# Design review of a nanobody against ubiquitin-conjugating enzyme E2 A

The target is ubiquitin-conjugating enzyme E2 A: MSTPARRRLMRDFKRLQEDPPAGVSGAPSENNIMVWNAVIFGPEGTPFEDGTFKLTIEFTEEYPNKPPTVRFVSKMFHPNVYADGSICLDILQNRWSPTYDVSSILTSIQSLLDEPNPNSPANSQAAQLYQENKREYEKRVSAIVEQSWRDC

The starting nanobody, numbered sequentially along its chain: EVQLVESGGGLVQPGGSLRLSCAASGFTSSSRGMSWVRQAPGKGLEWIGRIFSSGRTKYNPSLKSLVTISRDNSKNTLYLQMNSLRAEDTATYYCARREIIDFSPEEIWGQGTTVTVSS

Co-folded model of the target and the binder:
């Protein structure tokens, strides 16, 4: 029995298969279309470049009327990412639109890696270093980039 | 299908120089970071260095003065320049690239090219 949310997720997956955005990927888990595994490569020219960051996306039957829950599985050091991997990003909260799909969610998170929002600090140490000591910020980011290559 | 093919290996005298090539084909996006790794006979893998998607490089500190990694995007080719070669640099040299295959990240390796440093 297929629900509207599940039919929409099949369309989102087909779009990802047929028109993959650069540097991001996502697919339903084998046993549950409502839980996806995703990957974001860190953007070129940023401290995150070539990082291979894994995420999970959890949907409810209210999708796409309500946003999914997105969480980094890979260790992250970013002003807008909490220690548990959850993400402070407006399109996942009060700026959600039903017109957003999995592709746009992943590309928005990828863009957030390059453009932290200092007004929504989820990691105070990362936010402070980003604003006050870019050299140390980039060192800490470089470490988690290298760790992302080792995480399986 | 992404494919990596190393070439340029061979016999070289101690103190000599050699440039290895890694030809990449079949990838669907622009440049992505790539690495050089080597394995001496009977030894484990030794990381040499990486060129990032931006062109920035990072090297194994013990090899930093002896190697230079570069690329030519118009030829989809990665290079490893090695100078002042010693017998201990005898190894099979591999290039590697991380790619998404079937929605999962995988590391793609070439077959390797063998360098023998011997008088």

Nothing here is measured; every structure and outcome is a prediction.

## CDR3 beside the target's Trp149

If R98L and E107Y are made in CDR3, the binder is predicted to bind worse than the starting design, the first baseline. The binder's Arg98 lies against the target's Thr52 and Trp149 and hydrogen-bonds to the Trp149 backbone, while binder Glu107 has no steady contact. A leucine side chain cannot make that bond, a possible cost, but the variant cannot be placed reliably on the target.

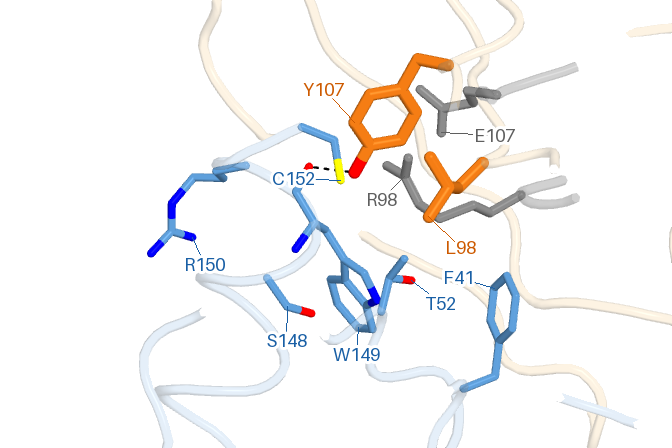
R98L and E107Y, with old side chains gray, new ones orange, and target residues blue, including Thr52, Trp149 and Cys152. Only one of the repeated predictions is pictured each time, with dashes for its possible hydrogen bonds; the text goes by what most predictions agree on, which may be fewer bonds.

Assessed with R98L and P105A, the binder falls far below the baseline in predicted binding. Its Pro105 rests on the target's Val39, Thr52 and Lys54, so both changes alter residues that meet Thr52. This may loosen CDR3, although the new binding geometry is uncertain.

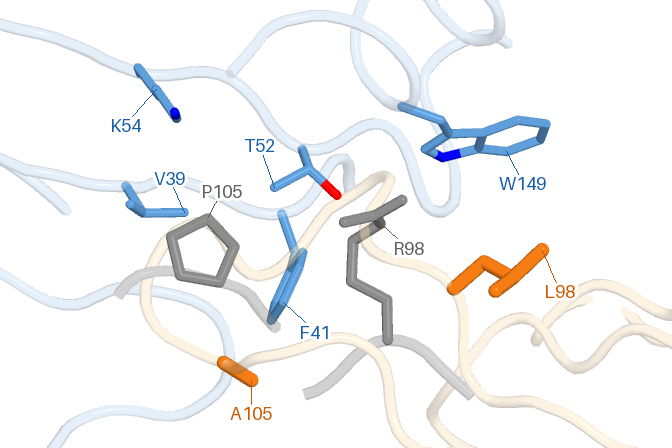
P105A and R98L laid onto the earlier pose, near target Val39, Thr52, Lys54 and Trp149.

## Around the target's Glu49 and Asp50

According to the prediction, the F52K and F103L variant binds far worse than the baseline. Phe52 in CDR2 contacts the target's Glu49, Asp50 and Trp149, and Phe103 in CDR3 contacts its Phe13, Gln17 and Ala27. No dependable pose emerges. Losing two broad aromatic surfaces plausibly outweighs any attraction between lysine and the acidic pair.

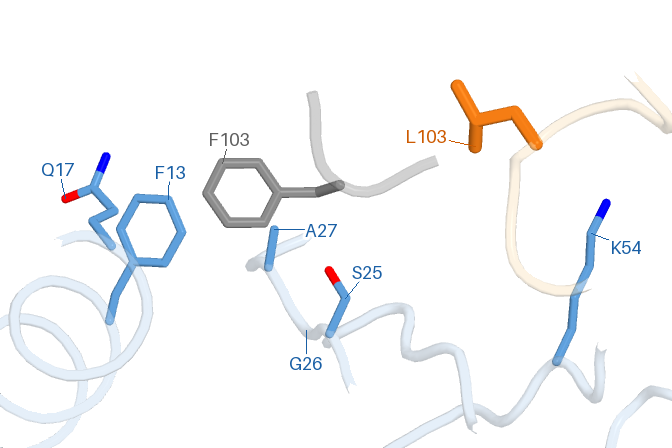
F103L laid onto the earlier pose, near target Phe13, Gln17 and Ala27.

If G33N and R56Y are made, binding is expected to be much weaker. Gly33 in CDR1 grazes the target's Asp50, and Arg56 in CDR2 forms a salt bridge with its Glu49. Asparagine may crowd the first site and tyrosine removes the charge from the second, but the modelled complex is too uncertain to confirm either explanation.

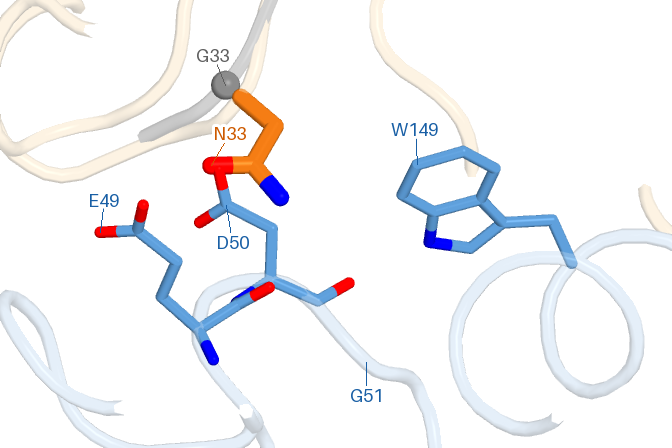
G33N laid onto the earlier pose, near target Glu49, Asp50 and Trp149.

Assessed with R32A and F52Y, the binder is predicted to underperform the baseline by a wide margin. Alanine removes most of the CDR1 side chain that leans on the target's Phe41. Tyrosine keeps the ring at binder position 52 but adds a hydroxyl that may not fit. With no reliable placement, the cause stays open.

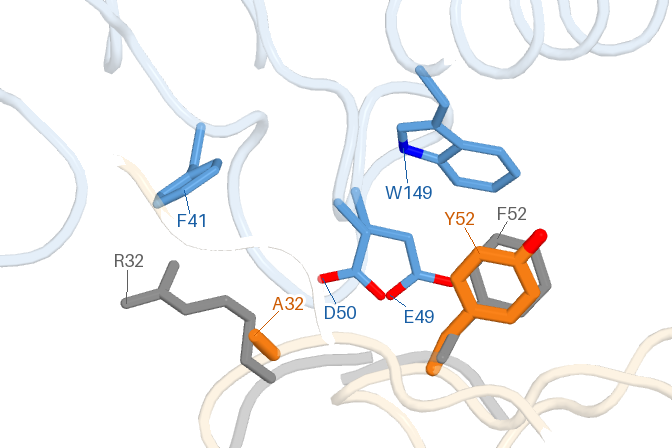
F52Y and R32A laid onto the earlier pose, near target Phe41, Glu49, Asp50 and Trp149.

The prediction has the F52R and R98L variant binding far worse than the baseline. Both original residues touch the target's Trp149, so replacing them may strip support from that tryptophan, though the new contacts are unresolved. The starting design remains the baseline.

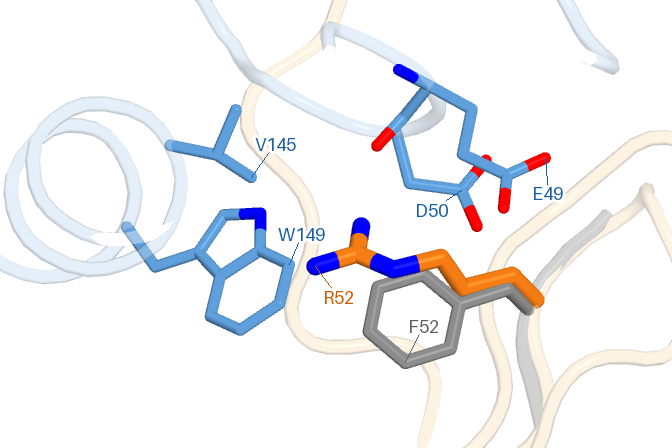
F52R laid onto the earlier pose, near target Glu49, Asp50, Val145 and Trp149.

## The target's strands and the adjoining acidic patch

If S31R, M34T and P105A are made, the binder is predicted to bind far better. Its CDR1 positions 31 and 34 have no steady target contact before or after. Where the binder's Pro105 meets target Val39, Thr52 and Lys54, Ala105 meets Val39 and Phe41. The salt bridge from binder Arg50 to target Asp50 is lost.

Removing proline's backbone constraint may let CDR3 settle differently, but the contacts do not explain so large a gain, and P105A also appears in a much poorer variant with R98L. All three changes carry forward as the new baseline.

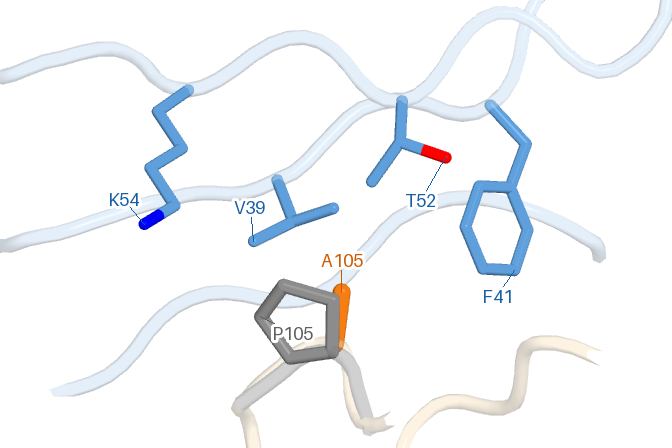
P105A beside target Val39, Phe41, Thr52 and Lys54.

Assessed with F52R and E99L, the binder falls far short of this baseline in computed binding. Its Glu99, in CDR3, only brushes the target's Phe41, whereas its Phe52 spans the acidic pair and Trp149 of the target. The pose is uncertain, but the result again suggests that positive charge is a poor substitute for the ring.

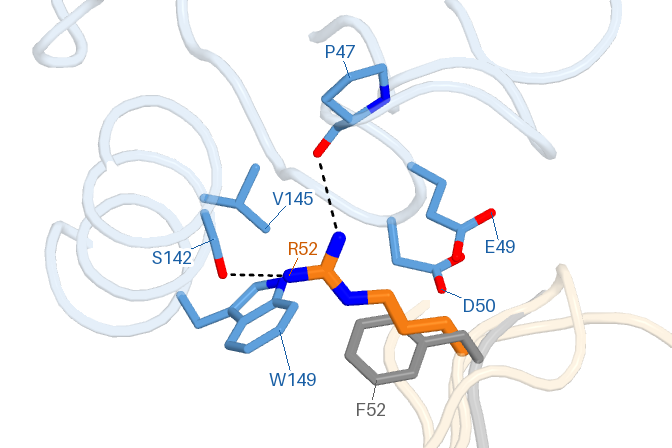
F52R beside target Glu49, Asp50 and Trp149.

According to the prediction, the R32L and K58R variant binds much worse than the baseline. Binder Leu32 keeps the contact with target Phe41. In CDR2, Arg58 keeps lysine's salt bridge to target Glu146 and adds a hydrogen bond to target Ser142. Binder Arg50 regains its bridge to target Asp50, while a backbone hydrogen bond between binder Ser54 and target Glu49 disappears. These mixed shifts do not account for the drop.

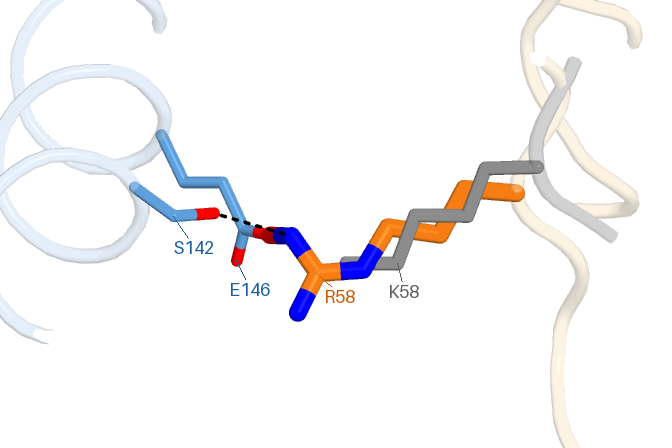
K58R beside target Ser142 and Glu146.

If R32L is paired with F52H, predicted binding is far worse, and the binder finds no well-defined position. Histidine offers the target's Trp149 a smaller, more polar ring than phenylalanine does. Yet both R32L variants fare badly, so losing arginine beside the target's Phe41 could also be responsible.

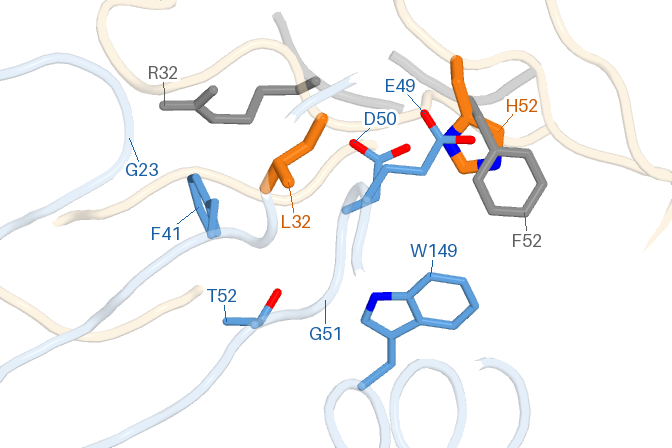
F52H and R32L laid onto the earlier pose, near target Phe41, Glu49, Asp50 and Trp149.

Assessed with R31T and E99D, the binder greatly underperforms the baseline in the prediction. Its Arg31 has no steady partner and its Glu99 only skims the target's Phe41, yet removing the first charge and shortening the second side chain leaves no trustworthy pose. Direct contacts do not explain this; an effect on loop shape is possible.

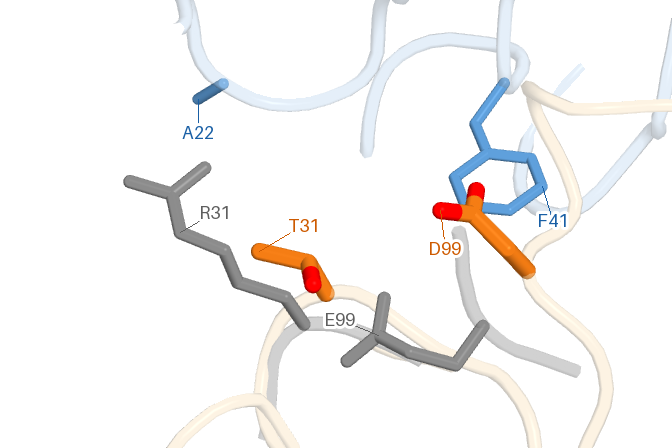
R31T and E99D laid onto the earlier pose, near target Ala22 and Phe41.

## CDR3 and the target's C-terminal end

The R31Y and R98L variant, according to the prediction, binds far worse than the baseline. Binder Tyr31, like the arginine it replaces, has no steady contact. Binder Leu98 touches the target's Thr52 but gives up Arg98's packing and hydrogen bond with target Trp149. The salt bridge from binder Arg56 to target Glu49 also goes, and these losses together may explain the decline.

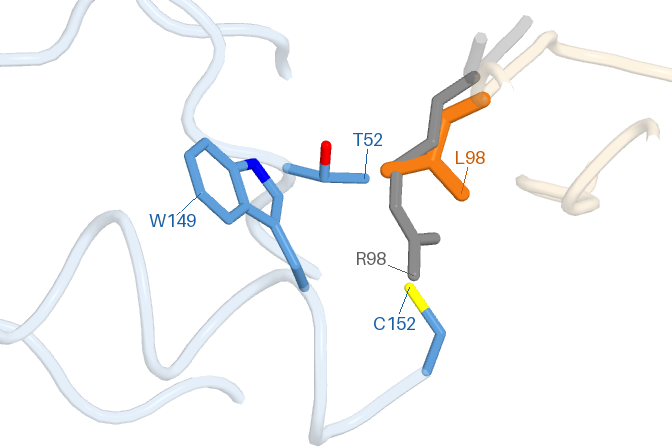
R98L beside target Thr52, Trp149 and Cys152.

If R98I and E99Y are made, the binder is expected to bind far worse. Isoleucine cannot supply arginine's hydrogen bond to the target's Trp149 backbone, and tyrosine adds bulk where glutamate lightly meets target Phe41. Either could disturb CDR3, but the variant's contacts cannot be assigned with confidence.

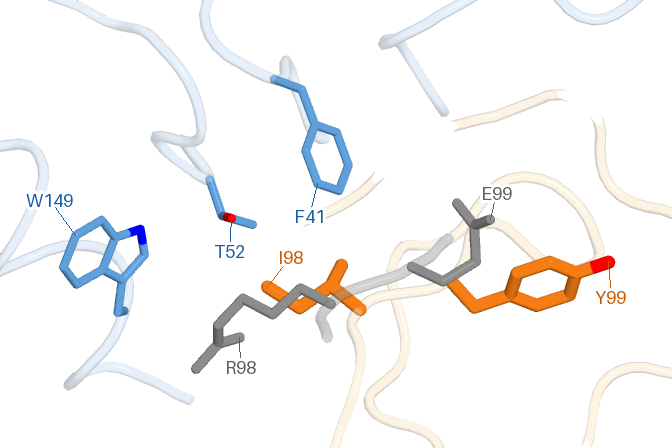
R98I and E99Y beside target Phe41, Thr52 and Trp149.

Assessed with R98L and E107Y, the binder outperforms the current baseline in predicted binding, and both changes carry forward. Binder Leu98 nestles against the target's Thr52, Trp149 and Cys152. Binder Tyr107, replacing a glutamate with no steady partner, also contacts Cys152 and takes over from Arg98 in hydrogen-bonding to the Trp149 backbone. Elsewhere, target Asp50 regains its salt bridge with binder Arg50 and loses a backbone hydrogen bond with binder Gly33, while a new one joins binder Phe103 and target Ser25.

The pair seems to divide arginine's work, with leucine providing nonpolar surface and tyrosine the polar link. The same pair is unfavorable in the starting design, so its benefit depends on one or more of S31R, M34T and P105A.

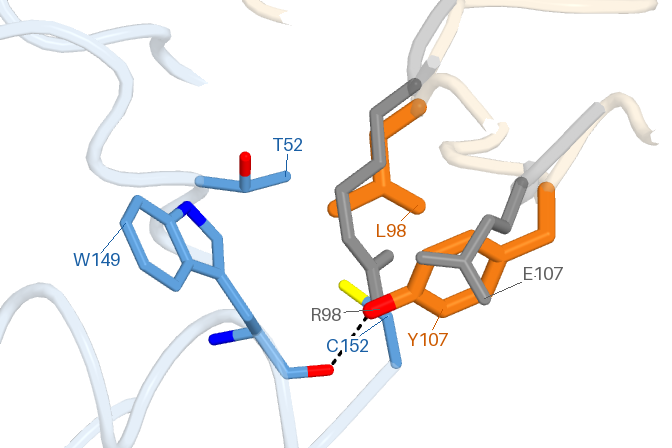
R98L and E107Y beside target Thr52, Trp149 and Cys152.

## CDR1 and the target's Glu44 loop

According to the prediction, the R31K and Y107M variant binds far worse than the new baseline. In that baseline, binder Arg31 forms a salt bridge with target Glu44. Lysine preserves it, although binder Ser53 loses its contact with Glu44. Binder Met107 only grazes target Trp149, lacking tyrosine's hydrogen bond and its contact with target Cys152. That is a plausible cause, but R31K may contribute.

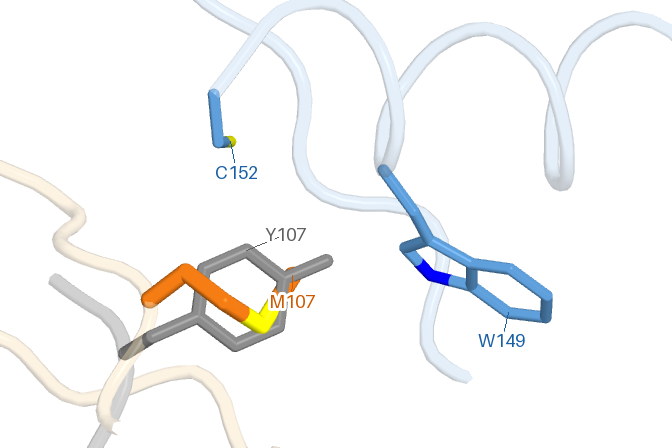
Y107M beside target Trp149 and Cys152.

If S29I and R31T are made in CDR1, predicted binding is much weaker. Binder position 29 has no steady contact as either residue. The short, neutral Thr31 loses the salt bridge to target Glu44, binder Ser53 also parts from that glutamate, and the binder shifts on the target. This suggests that positive charge helps anchor this edge, though S29I is not tested alone.

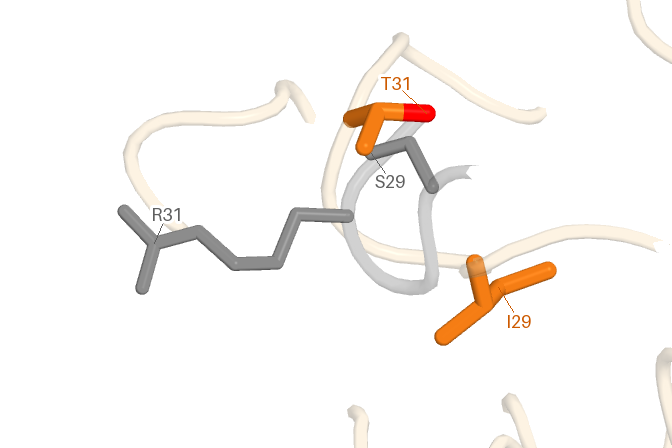
R31T and S29I, with the old binder laid onto the new pose and no target residue close enough to draw.

Assessed with R31K and I100V, the binder trails far behind the baseline in predicted binding. Its Lys31 still pairs with target Glu44, and Val100 in CDR3 keeps isoleucine's contacts with target Ser25 and Phe41. However, the backbone hydrogen bond between binder Phe103 and target Ser25 is lost. The smaller valine may support the loop less well, or lysine may be an imperfect stand-in for arginine.

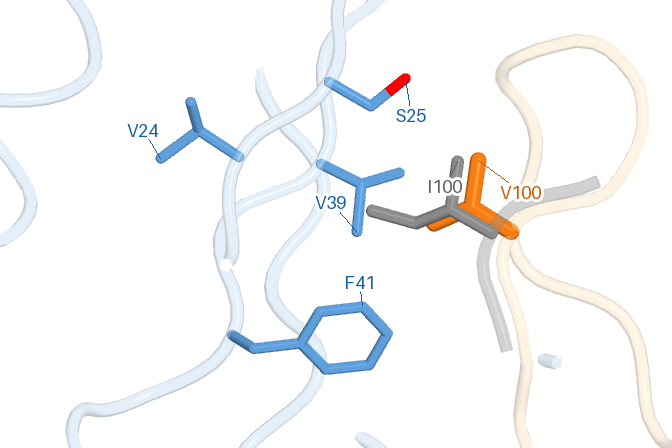
I100V beside target Val24, Ser25, Val39 and Phe41.

## The whole interface

The best design carries S31R, M34T, R98L, P105A and E107Y. It is predicted to bind far better than the starting nanobody, with a confidently modelled interface.

Its sequence is: EVQLVESGGGLVQPGGSLRLSCAASGFTSSRRGTSWVRQAPGKGLEWIGRIFSSGRTKYNPSLKSLVTISRDNSKNTLYLQMNSLRAEDTATYYCARLEIIDFSAEYIWGQGTTVTVSS

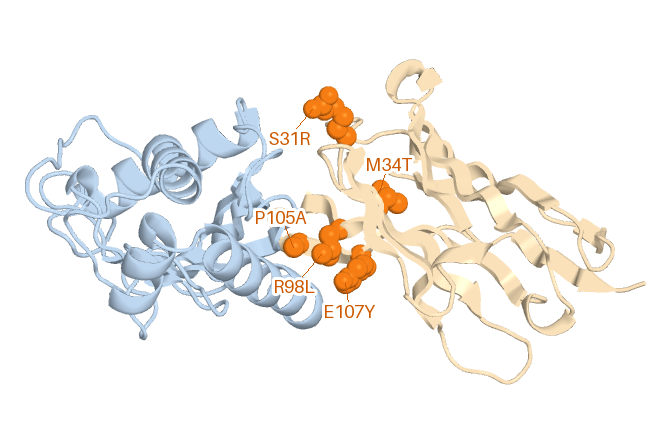
The final complex, with the target pale blue, the binder pale orange and side chains that differ from the start as orange spheres.

The predictions favor positive and hydrogen-bonding side chains opposite the target's acidic residues. The binder's Arg31, Arg50, Arg56 and Lys58 pair with target Glu44, Asp50, Glu49 and Glu146 respectively, and its Ser53 and Ser54 add hydrogen bonds to Asp50 and Glu49. Amid these charges, binder position 52 appears to need phenylalanine against target Trp149.

In CDR3 they favor mostly nonpolar side chains: Ile100 on target Ser25 and Phe41, an aromatic Phe103 on target Phe13, Gln17 and Ala27, and a small Ala105 on target Val39. At the target's Trp149 and Cys152, binder Leu98 is favored only alongside the hydrogen-bonding Tyr107, in a design already carrying Arg31, Thr34 and Ala105.

The predictions argue against replacing the binder's Phe52, Arg31 or Arg32, trimming its Ile100 or Phe103, or leaving the target's Trp149 backbone without a hydrogen-bond partner. Even conservative changes that preserve a salt bridge can accompany large losses. Because every variant combines changes, these preferences are firmer for the combinations than for any single residue.